# Designing a minibinder for a bacterial RES domain-containing protein

The target is a bacterial RES domain-containing protein: MSTLPPLARVDWRPAWRIVSSRFPPVGLFDAIADPGDLEAIYEIEGLTNPRLRQELGAISLVAPERRISGPGTTPIMAAFTHPNPEGSRFSTGDRGVYYAARDRETAIRETVYHRDRFLARTREPPCRIGMRCYAGDLVAALHDLRGGWPELHDPADYSASQRAAAAWRAAGSDGVVYDSVRHPGGQCVAVFHPDVLRPVVQGAHLTYFWNGERITHVSIADQSLAL

The starting binder is: MSSKDYTKEELEELVDEINEELDEVEEIEDVEEAEERMDEIKEEYEEIIAGVNDRVYKQKMIILLKILEGIVWYKKNGWTREESRKLINLW

In silico complex, binder last:
């Protein structure tokens, strides 16, 4: 797939992203005043600060002019500096991708599917999985795959979409908007660069209930305090 | 605390000292003890960091204190950093 799809304006207020609660809620990129300082802070040469390298991730995967920092940016930057080595629909694992959905239910169903596969492979015993829900406005021009490109919406084989994404990223694409395979009627984005995204805020906490074979239900924790 | 023009060597020594403190906390098994030690380290270094004039080293030290918070957070929840990273980008 070498032809760029048409661009569409995506304007979701908010877009929904869900990540594991196991990742610490410390705002490493939130604490950085100027993204232009990231190279100097992220000392590449030395064993002097291996902890910084480990926690900030592979900053070199993000071009200097596309890096972001400040409040609400760590959940965004982490997607690009900590790529999933097993890959995803639009990356072989060599690059990070920020995935989000138009609706929270879509984000839930997408992450349930991929966590089911991960937990099944690891043979995890029954457990509760804490998840963080982030909300952020997404206003971007993205290449539009909705209503077409069936090979790029394959439910199991991501090889065609991974090849297409590599070509489109090299051609300067900021990302794609596509149909959710795991939630019919839902829509998702795969964003290739962090500066396409606006800062996020943490929303509800979620609990996914793994029974040893699959996630059977999700609870959404509303904040309520007994007074 | 007053601002201070540290030499590069002094700044590197401060960074090294903070890293050694993080190593100490990481080895503490008792969560309450680790949390108490974290609070002491933050109290000691926050004023020093506020007085650092070099912008890059100041931000490095701020980030190290954030990482310290993360170390204690992992201990409080019984998780490992390595396992937790595997889970961040599953979509």
């Amino acid at each position: 797939m070498s032809t760029l799809p048409p661009l569409a304006r995506v304007d979701w207020r908010p877009a929904w992203r869900i990540v594991s609660s196991r990742f610490p809620p410390v705002g490493l990129f939130d604490a950085i005043a100027d993204p232009g300082d990231l190279e100097a802070i992220y000392e590449i040469e030395g064993l002097t600060n291996p902890r910084l390298r480990q926690e900030l991730g592979a900053i070199s995967l993000v071009a200097p002019e596309r890096r972001i920092s400040g409040p609400g940016t760590t959940p965004i930057m982490a997607a690009f500096t900590h790529p999933n080595p097993e890959g995803s629909r639009f990356s072989t694992g060599d690059r990070g991708v920020y995935y989000a959905a138009r609706d929270r239910e879509t984000a839930i169903r997408e992450t349930v599917y991929h966590r089911d596969r991960f937990l099944a492979r690891t043979r995890e015993p029954p457990c509760r999985i804490g998840m963080r829900c982030y909300a952020g406005d997404l206003v971007a021009a993205l290449h539009d795959l909705r209503g077409g490109w069936p090979e790029l919406h394959d439910p199991a084989d991501y090889s065609a979409s991974q090849r297409a994404a590599a070509a489109w990223r090299a051609a300067g694409s900021d990302g794609v908007v596509y149909d959710s395979v795991r939630h019919p009627g839902g829509q998702c984005v795969a964003v290739f660069h962090p500066d396409v995204l606006r800062p996020v805020v943490q929303g509800a906490h979620l609990t996914y209930f793994w029974n040893g074979e699959r996630i059977t239900h999700v609870s959404i924790a509303d904040q309520s305090l007994a007074l | 605390m007053s601002s201070k023009d540290y030499t590069k060597e002094e700044l590197e020594e401060l960074v090294d000292e903070i890293n050694e403190e993080l190593d100490e906390v990481e080895e503490i098994e008792d969560v309450e003890e680790a949390e108490e030690r974290m609070d002491e380290i933050k109290e000691e270094y926050e004023e020093i960091i506020a007085g650092v004039n070099d912008r890059v080293y100041k931000q490095k030290m701020i980030i190290l204190l954030k990482i310290l918070e993360g170390i204690v957070w992992y201990k409080k929840n019984g998780w490992t950093r390595e396992e937790s990273r595997k889970l961040i980008n599953l979509w």

All structures and binding effects here are model predictions, so experiments might show something different.

## 1. D23E/R85G

What happens on swapping binder Asp23, which forms a salt bridge with target Arg51, and binder Arg85, which rests against target His82?

The modelled interface deteriorates, so the starting binder remains the current lead. Glu23 finds no steady partner, and Gly85 only grazes the target. Either lost contact could be responsible.

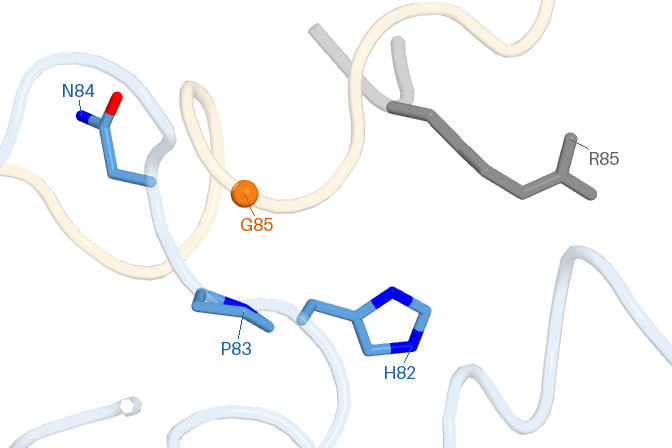
R85G near target His82, Pro83 and Asn84, with the old side chain gray (overlaid on the new pose), the new residue orange and target residues blue. These views use one predicted model apiece and draw its polar contacts as dashes; the description keeps to bonds found in a majority of the models.

## 2. R55K/S84T

Binder Arg55 pairs with target Asp37, and binder Ser84 touches target Arg22. How do chemically similar replacements fare?

They are predicted to be tolerated, but are not kept. Lys55 loses the salt bridge, while Thr84 reaches target Phe23 as well as Arg22, so loss and gain may cancel.

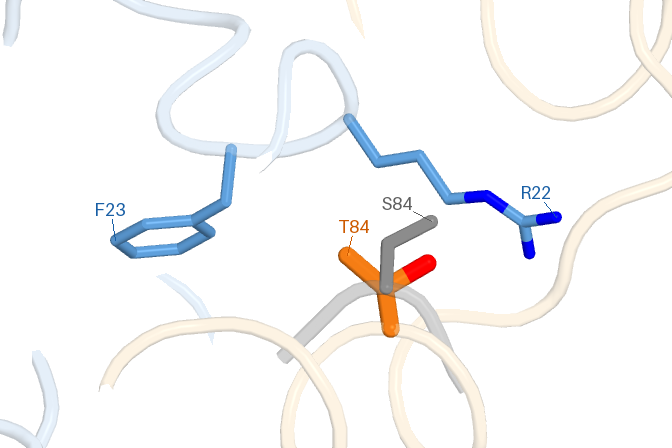
S84T beside target Arg22 and Phe23.

## 3. E12S/I63Y

What comes of replacing binder Glu12, near the like-charged target Glu43, and binder Ile63, which lies against target Ile32?

The design is predicted to bind far worse and is dropped. Ser12 hardly meets the target, and Tyr63 contacts target Leu28, Leu52 and Leu56 instead of Ile32. The ring may be too bulky for this hydrophobic patch, though neither swap is tested alone.

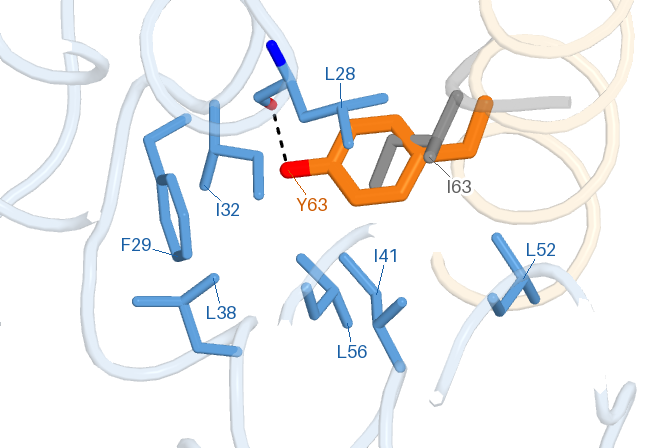
I63Y among target Leu28, Ile32, Leu52 and Leu56.

## 4. Q59L/R81Q

Binder Gln59 touches target Ile32 and Ile41, while binder Arg81 lies along target Gln54 and pairs with Glu55. What do these swaps do?

Together they are predicted to be damaging, and the current lead stands. Leu59 retains both isoleucine contacts and adds target Asp37, but Gln81 makes only a hydrogen bond to Glu55. Losing the charge pair is a plausible cause.

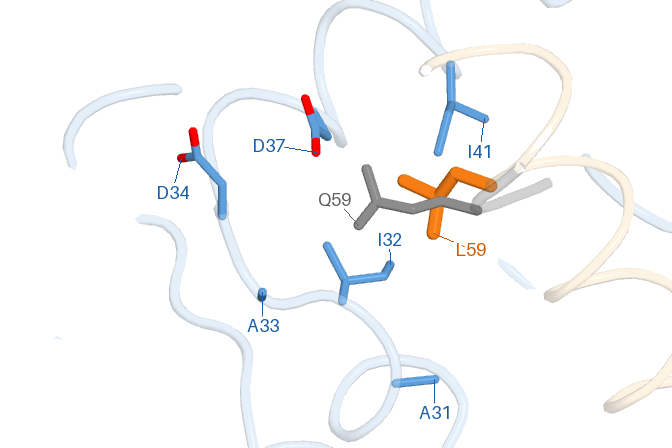
Q59L with target Ile32, Asp37 and Ile41.

## 5. W79Q

How does glutamine fare in place of Trp79, a binder loop residue lying against target Arg22?

The modelled interface deteriorates, so Trp79 stays. Gln79 still touches Arg22, but a broad aromatic ring probably offers arginine a better surface than a small amide does.

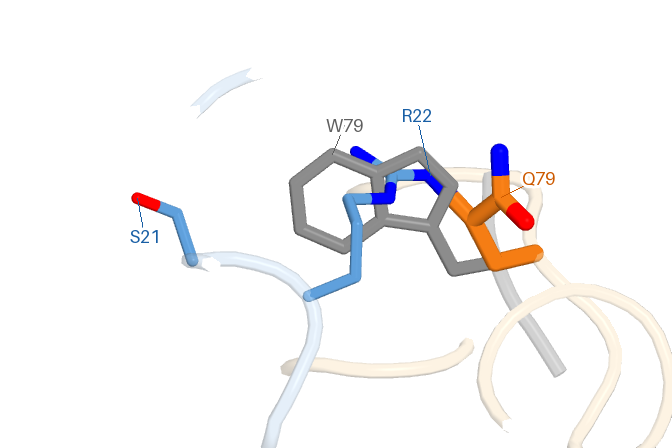
W79Q beside target Ser21 and Arg22.

## 6. E26D/Q59D

What if aspartate replaces both binder Glu26, salt-bridged to target Arg51, and binder Gln59, next to target Ile32 and Ile41?

Predicted binding is about unchanged, and the current lead stays. Asp26 scarcely reaches Arg51, and Asp59 sits near the like charge of target Asp37. New contacts elsewhere, including binder Tyr57 with target Ile44, may compensate.

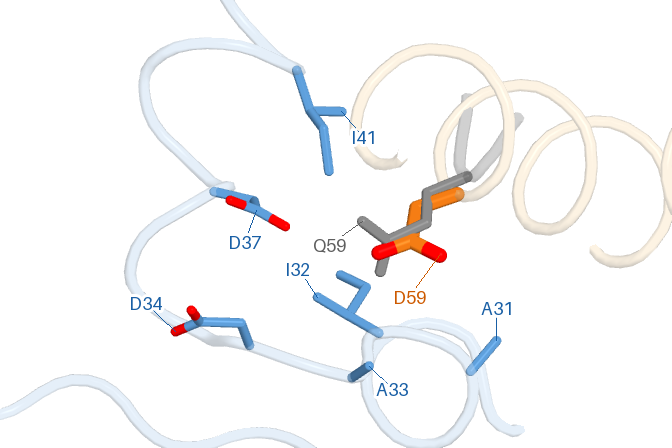
Q59D near target Ile32, Asp37 and Ile41.

## 7. N19D/Q59T

Binder Asn19, in helix 1, hydrogen-bonds to target Asn49, and binder Gln59, in helix 3, touches target Ile32 and Ile41. What follows from swapping both?

The modelled interface improves, and this design becomes the current lead. Asp19 forms a salt bridge with target Arg51, Thr59 keeps both isoleucine contacts, and binder Val15 now meets target Ile44. Another acid beside Arg51 may help, but the two swaps' contributions cannot be separated.

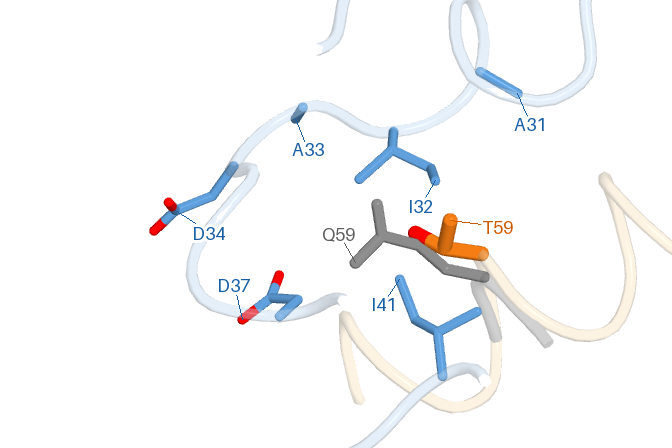
Q59T with target Ile32, Asp37 and Ile41.

## 8. E12R/I71P

What is the effect of changing binder Glu12, now against the like-charged target Glu45, and binder Ile71, which skims target Arg51?

This design is predicted to bind worse and is set aside. Arg12 gains a salt bridge with Glu45, while Pro71 has no steady target contact. Proline interrupts helical hydrogen bonding, so strain in helix 3 may outweigh the new pair.

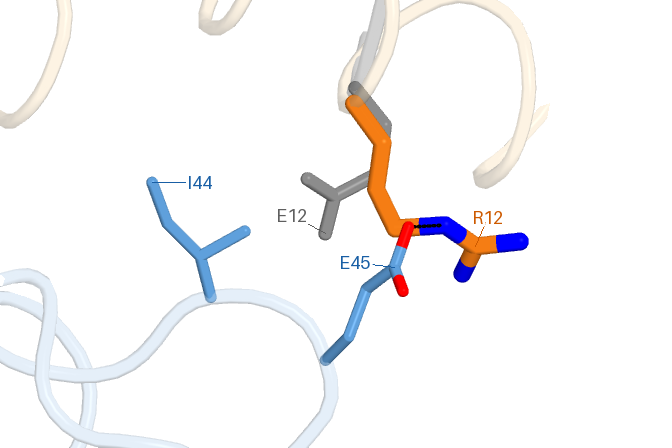
E12R beside target Ile44 and Glu45.

## 9. E83Q

Binder Glu83, in helix 4, only brushes target Arg22. Does its charge matter?

The swap is predicted to be damaging and is not kept. Gln83 is just as peripheral, so its own contacts do not explain the result. Elsewhere, binder Lys60 loses a hydrogen bond to the backbone of target Glu43.

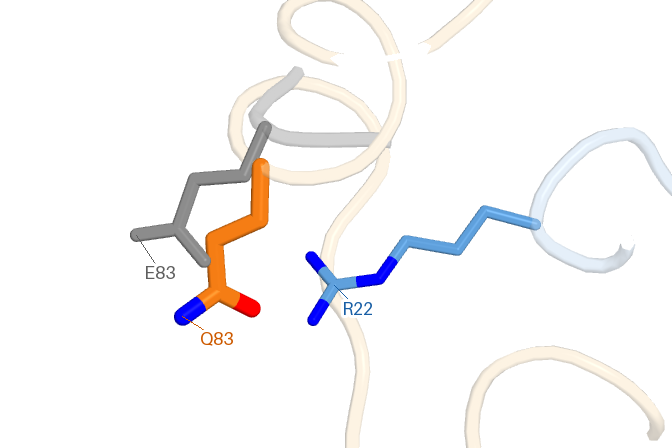
E83Q near target Arg22.

## 10. D19Q/K86N

How do neutral amides fare in place of binder Asp19, paired with target Arg51, and binder Lys86, at the fringe of target Phe118?

The modelled interface deteriorates, leaving the current lead in place. Gln19 only grazes target Asn49 and Arg51, and Asn86 has no steady partner. This fits a useful role for the Asp19 salt bridge without isolating it.

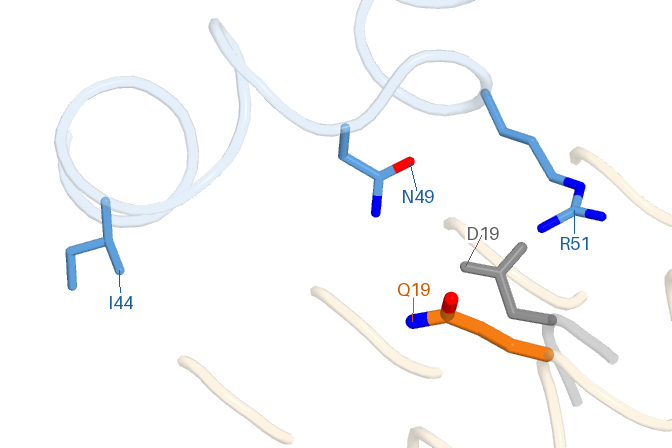
D19Q with target Ile44, Asn49 and Arg51.

## 11. I67V/R85T

Binder Ile67 touches target Arg51 and Glu55, while binder Arg85 now pairs with Glu55 and hydrogen-bonds to target His82 and the Gln54 backbone. What if both shrink?

The design is predicted to bind worse and is dropped. Val67 keeps both neighbours, but Thr85 merely rests against His82. The loss of arginine's polar network seems the likelier cause.

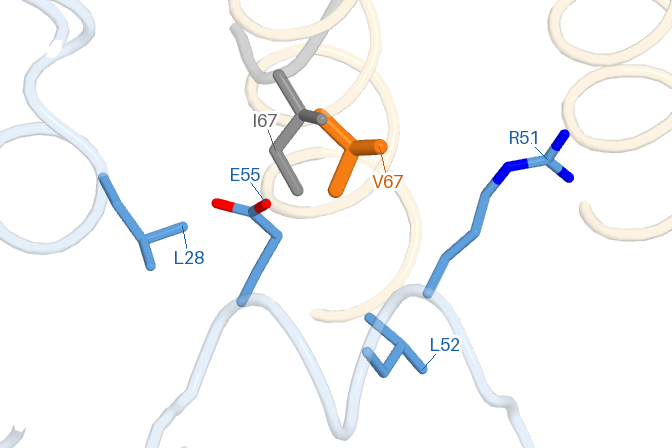
I67V among target Leu28, Arg51, Leu52 and Glu55.

## 12. W79R

What does arginine do in place of binder Trp79, which here covers target Ser21 and Arg22?

The modelled interface deteriorates sharply, and tryptophan is retained. Arg79 still touches Arg22, bringing two positive charges together. Repulsion on top of the lost ring could explain why this costs more than glutamine does.

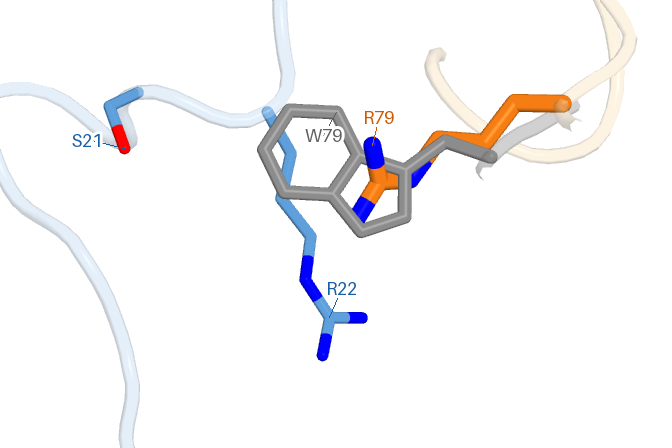
W79R beside target Ser21 and Arg22.

## 13. W73Y

Binder Trp73, in helix 3, sits against target Pro24 and Pro25. How does a different aromatic ring compare?

The swap is predicted to be advantageous and joins the current lead. Tyr73 keeps both proline contacts and adds hydrogen bonds to target Arg132 and the Ser21 backbone, while binder Ser84 gains one to target Arg22. Tyrosine likely suits this site by combining a flat ring with a well-placed hydroxyl.

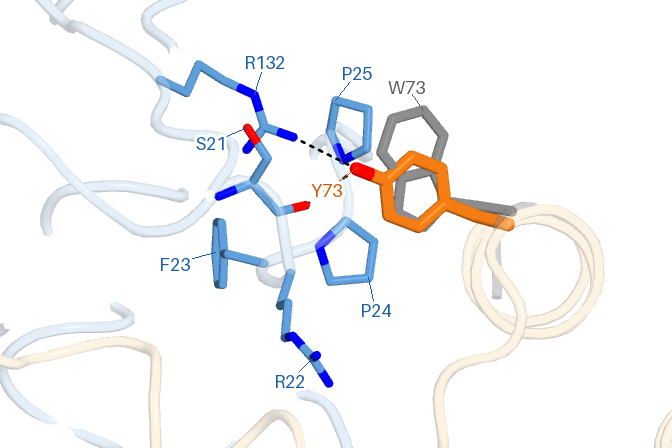
W73Y with target Ser21, Pro24, Pro25 and Arg132.

## 14. L90I

Does side-chain branching matter at Leu90, in the binder's tail, which touches target Arg115 and Phe118?

Isoleucine is predicted to be tolerated, and the current lead is unchanged. Ile90 keeps those neighbours and adds target His114 and a backbone hydrogen bond to Arg115, without evident benefit. Either hydrophobic shape seems to fit.

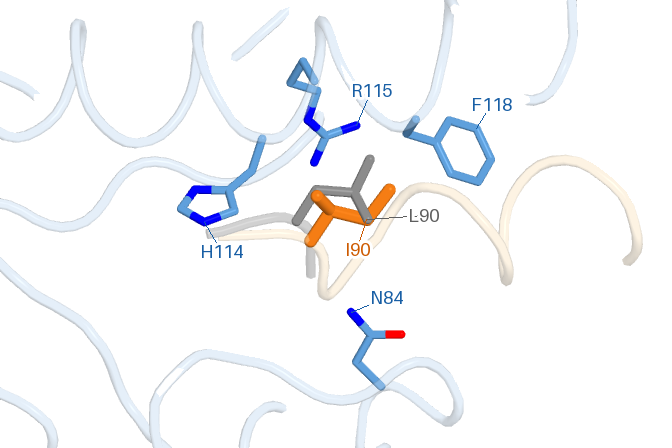
L90I among target His114, Arg115 and Phe118.

## 15. K66F

What happens when phenylalanine replaces binder Lys66, which lies against target Gly27 and Ala31?

The design is predicted to bind far worse, so Lys66 stays. Phe66 keeps both contacts and adds target Val26 and Leu28, while binder Glu12 loses its hold on target Glu45. The local contacts do not explain the drop, though a rigid ring might shift how the binder sits.

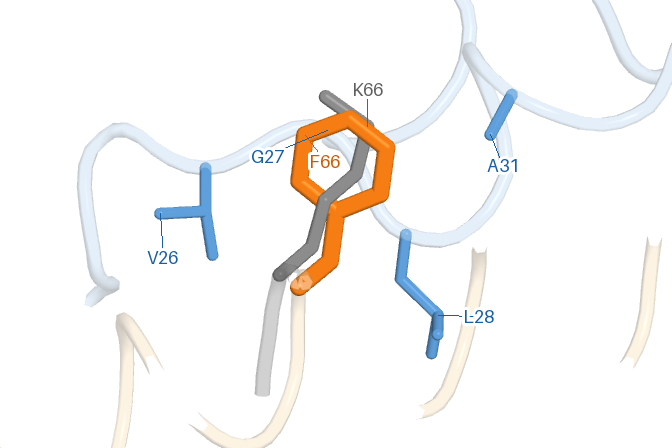
K66F with target Val26, Gly27, Leu28 and Ala31.

## 16. E69D

What comes of shortening binder Glu69, which has only a glancing contact with target Val26?

The modelled interface is essentially unchanged, and the swap is not adopted. Asp69 likewise just skims Val26, suggesting that the acid's length matters little here.

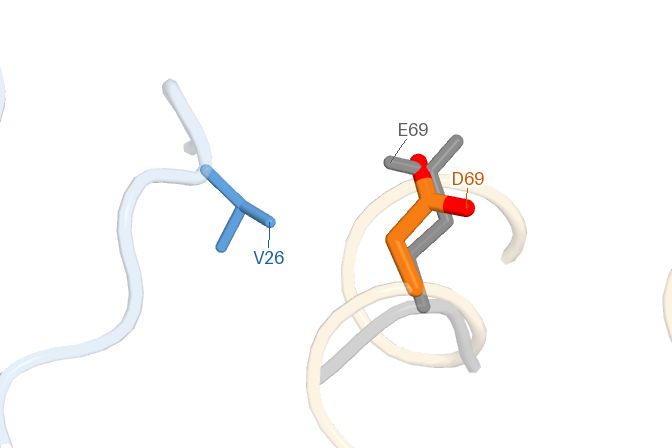
E69D near target Val26.

## Which design comes out on top?

Design 13, carrying N19D/Q59T/W73Y, has a confidently modelled interface and is predicted to bind far better than the starting binder.

Its sequence is: MSSKDYTKEELEELVDEIDEELDEVEEIEDVEEAEERMDEIKEEYEEIIAGVNDRVYKTKMIILLKILEGIVYYKKNGWTREESRKLINLW

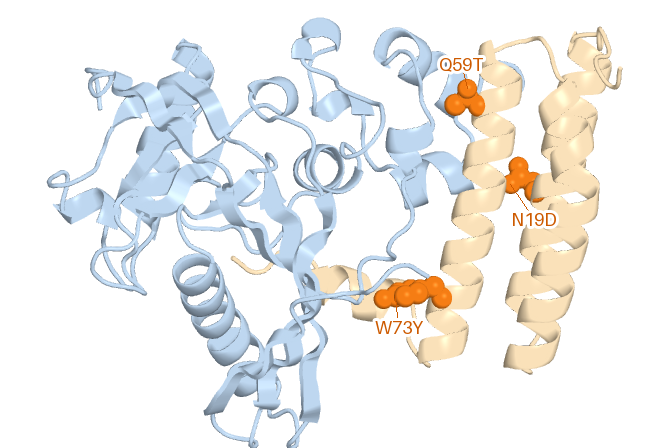
The final complex, with the target pale blue, the binder pale orange and the N19D/Q59T/W73Y side chains as orange spheres.

## What does this target want from a binder?

The predictions favor acids on binder helix 1 around target Arg51: Asp19, Asp23 and, perhaps less critically, Glu26. On helix 3 they favor modestly sized Val56, Thr59, Ile63 and Ile67 against the target's Leu28, Ile32 and Ile41 patch, with binder Arg81 pairing with target Glu55.

Along the target loop from Ser21 to Pro25, they favor aromatic binder residues: a hydrogen-bonding tyrosine at 73 and tryptophan at 79. Binder Leu87 and a leucine or isoleucine at 90 meet target Phe118. Binder Trp91 nestles against target Tyr99 and its neighbours, although no swap tests its importance.

The clearest things to avoid in the binder are glutamine or, especially, arginine at 79, phenylalanine at 66 and glutamine at 83. Paired swaps also cast doubt on a bulky ring at 63, proline in helix 3 and removal of Arg81 or Arg85. Extra contacts alone do not ensure better predicted binding.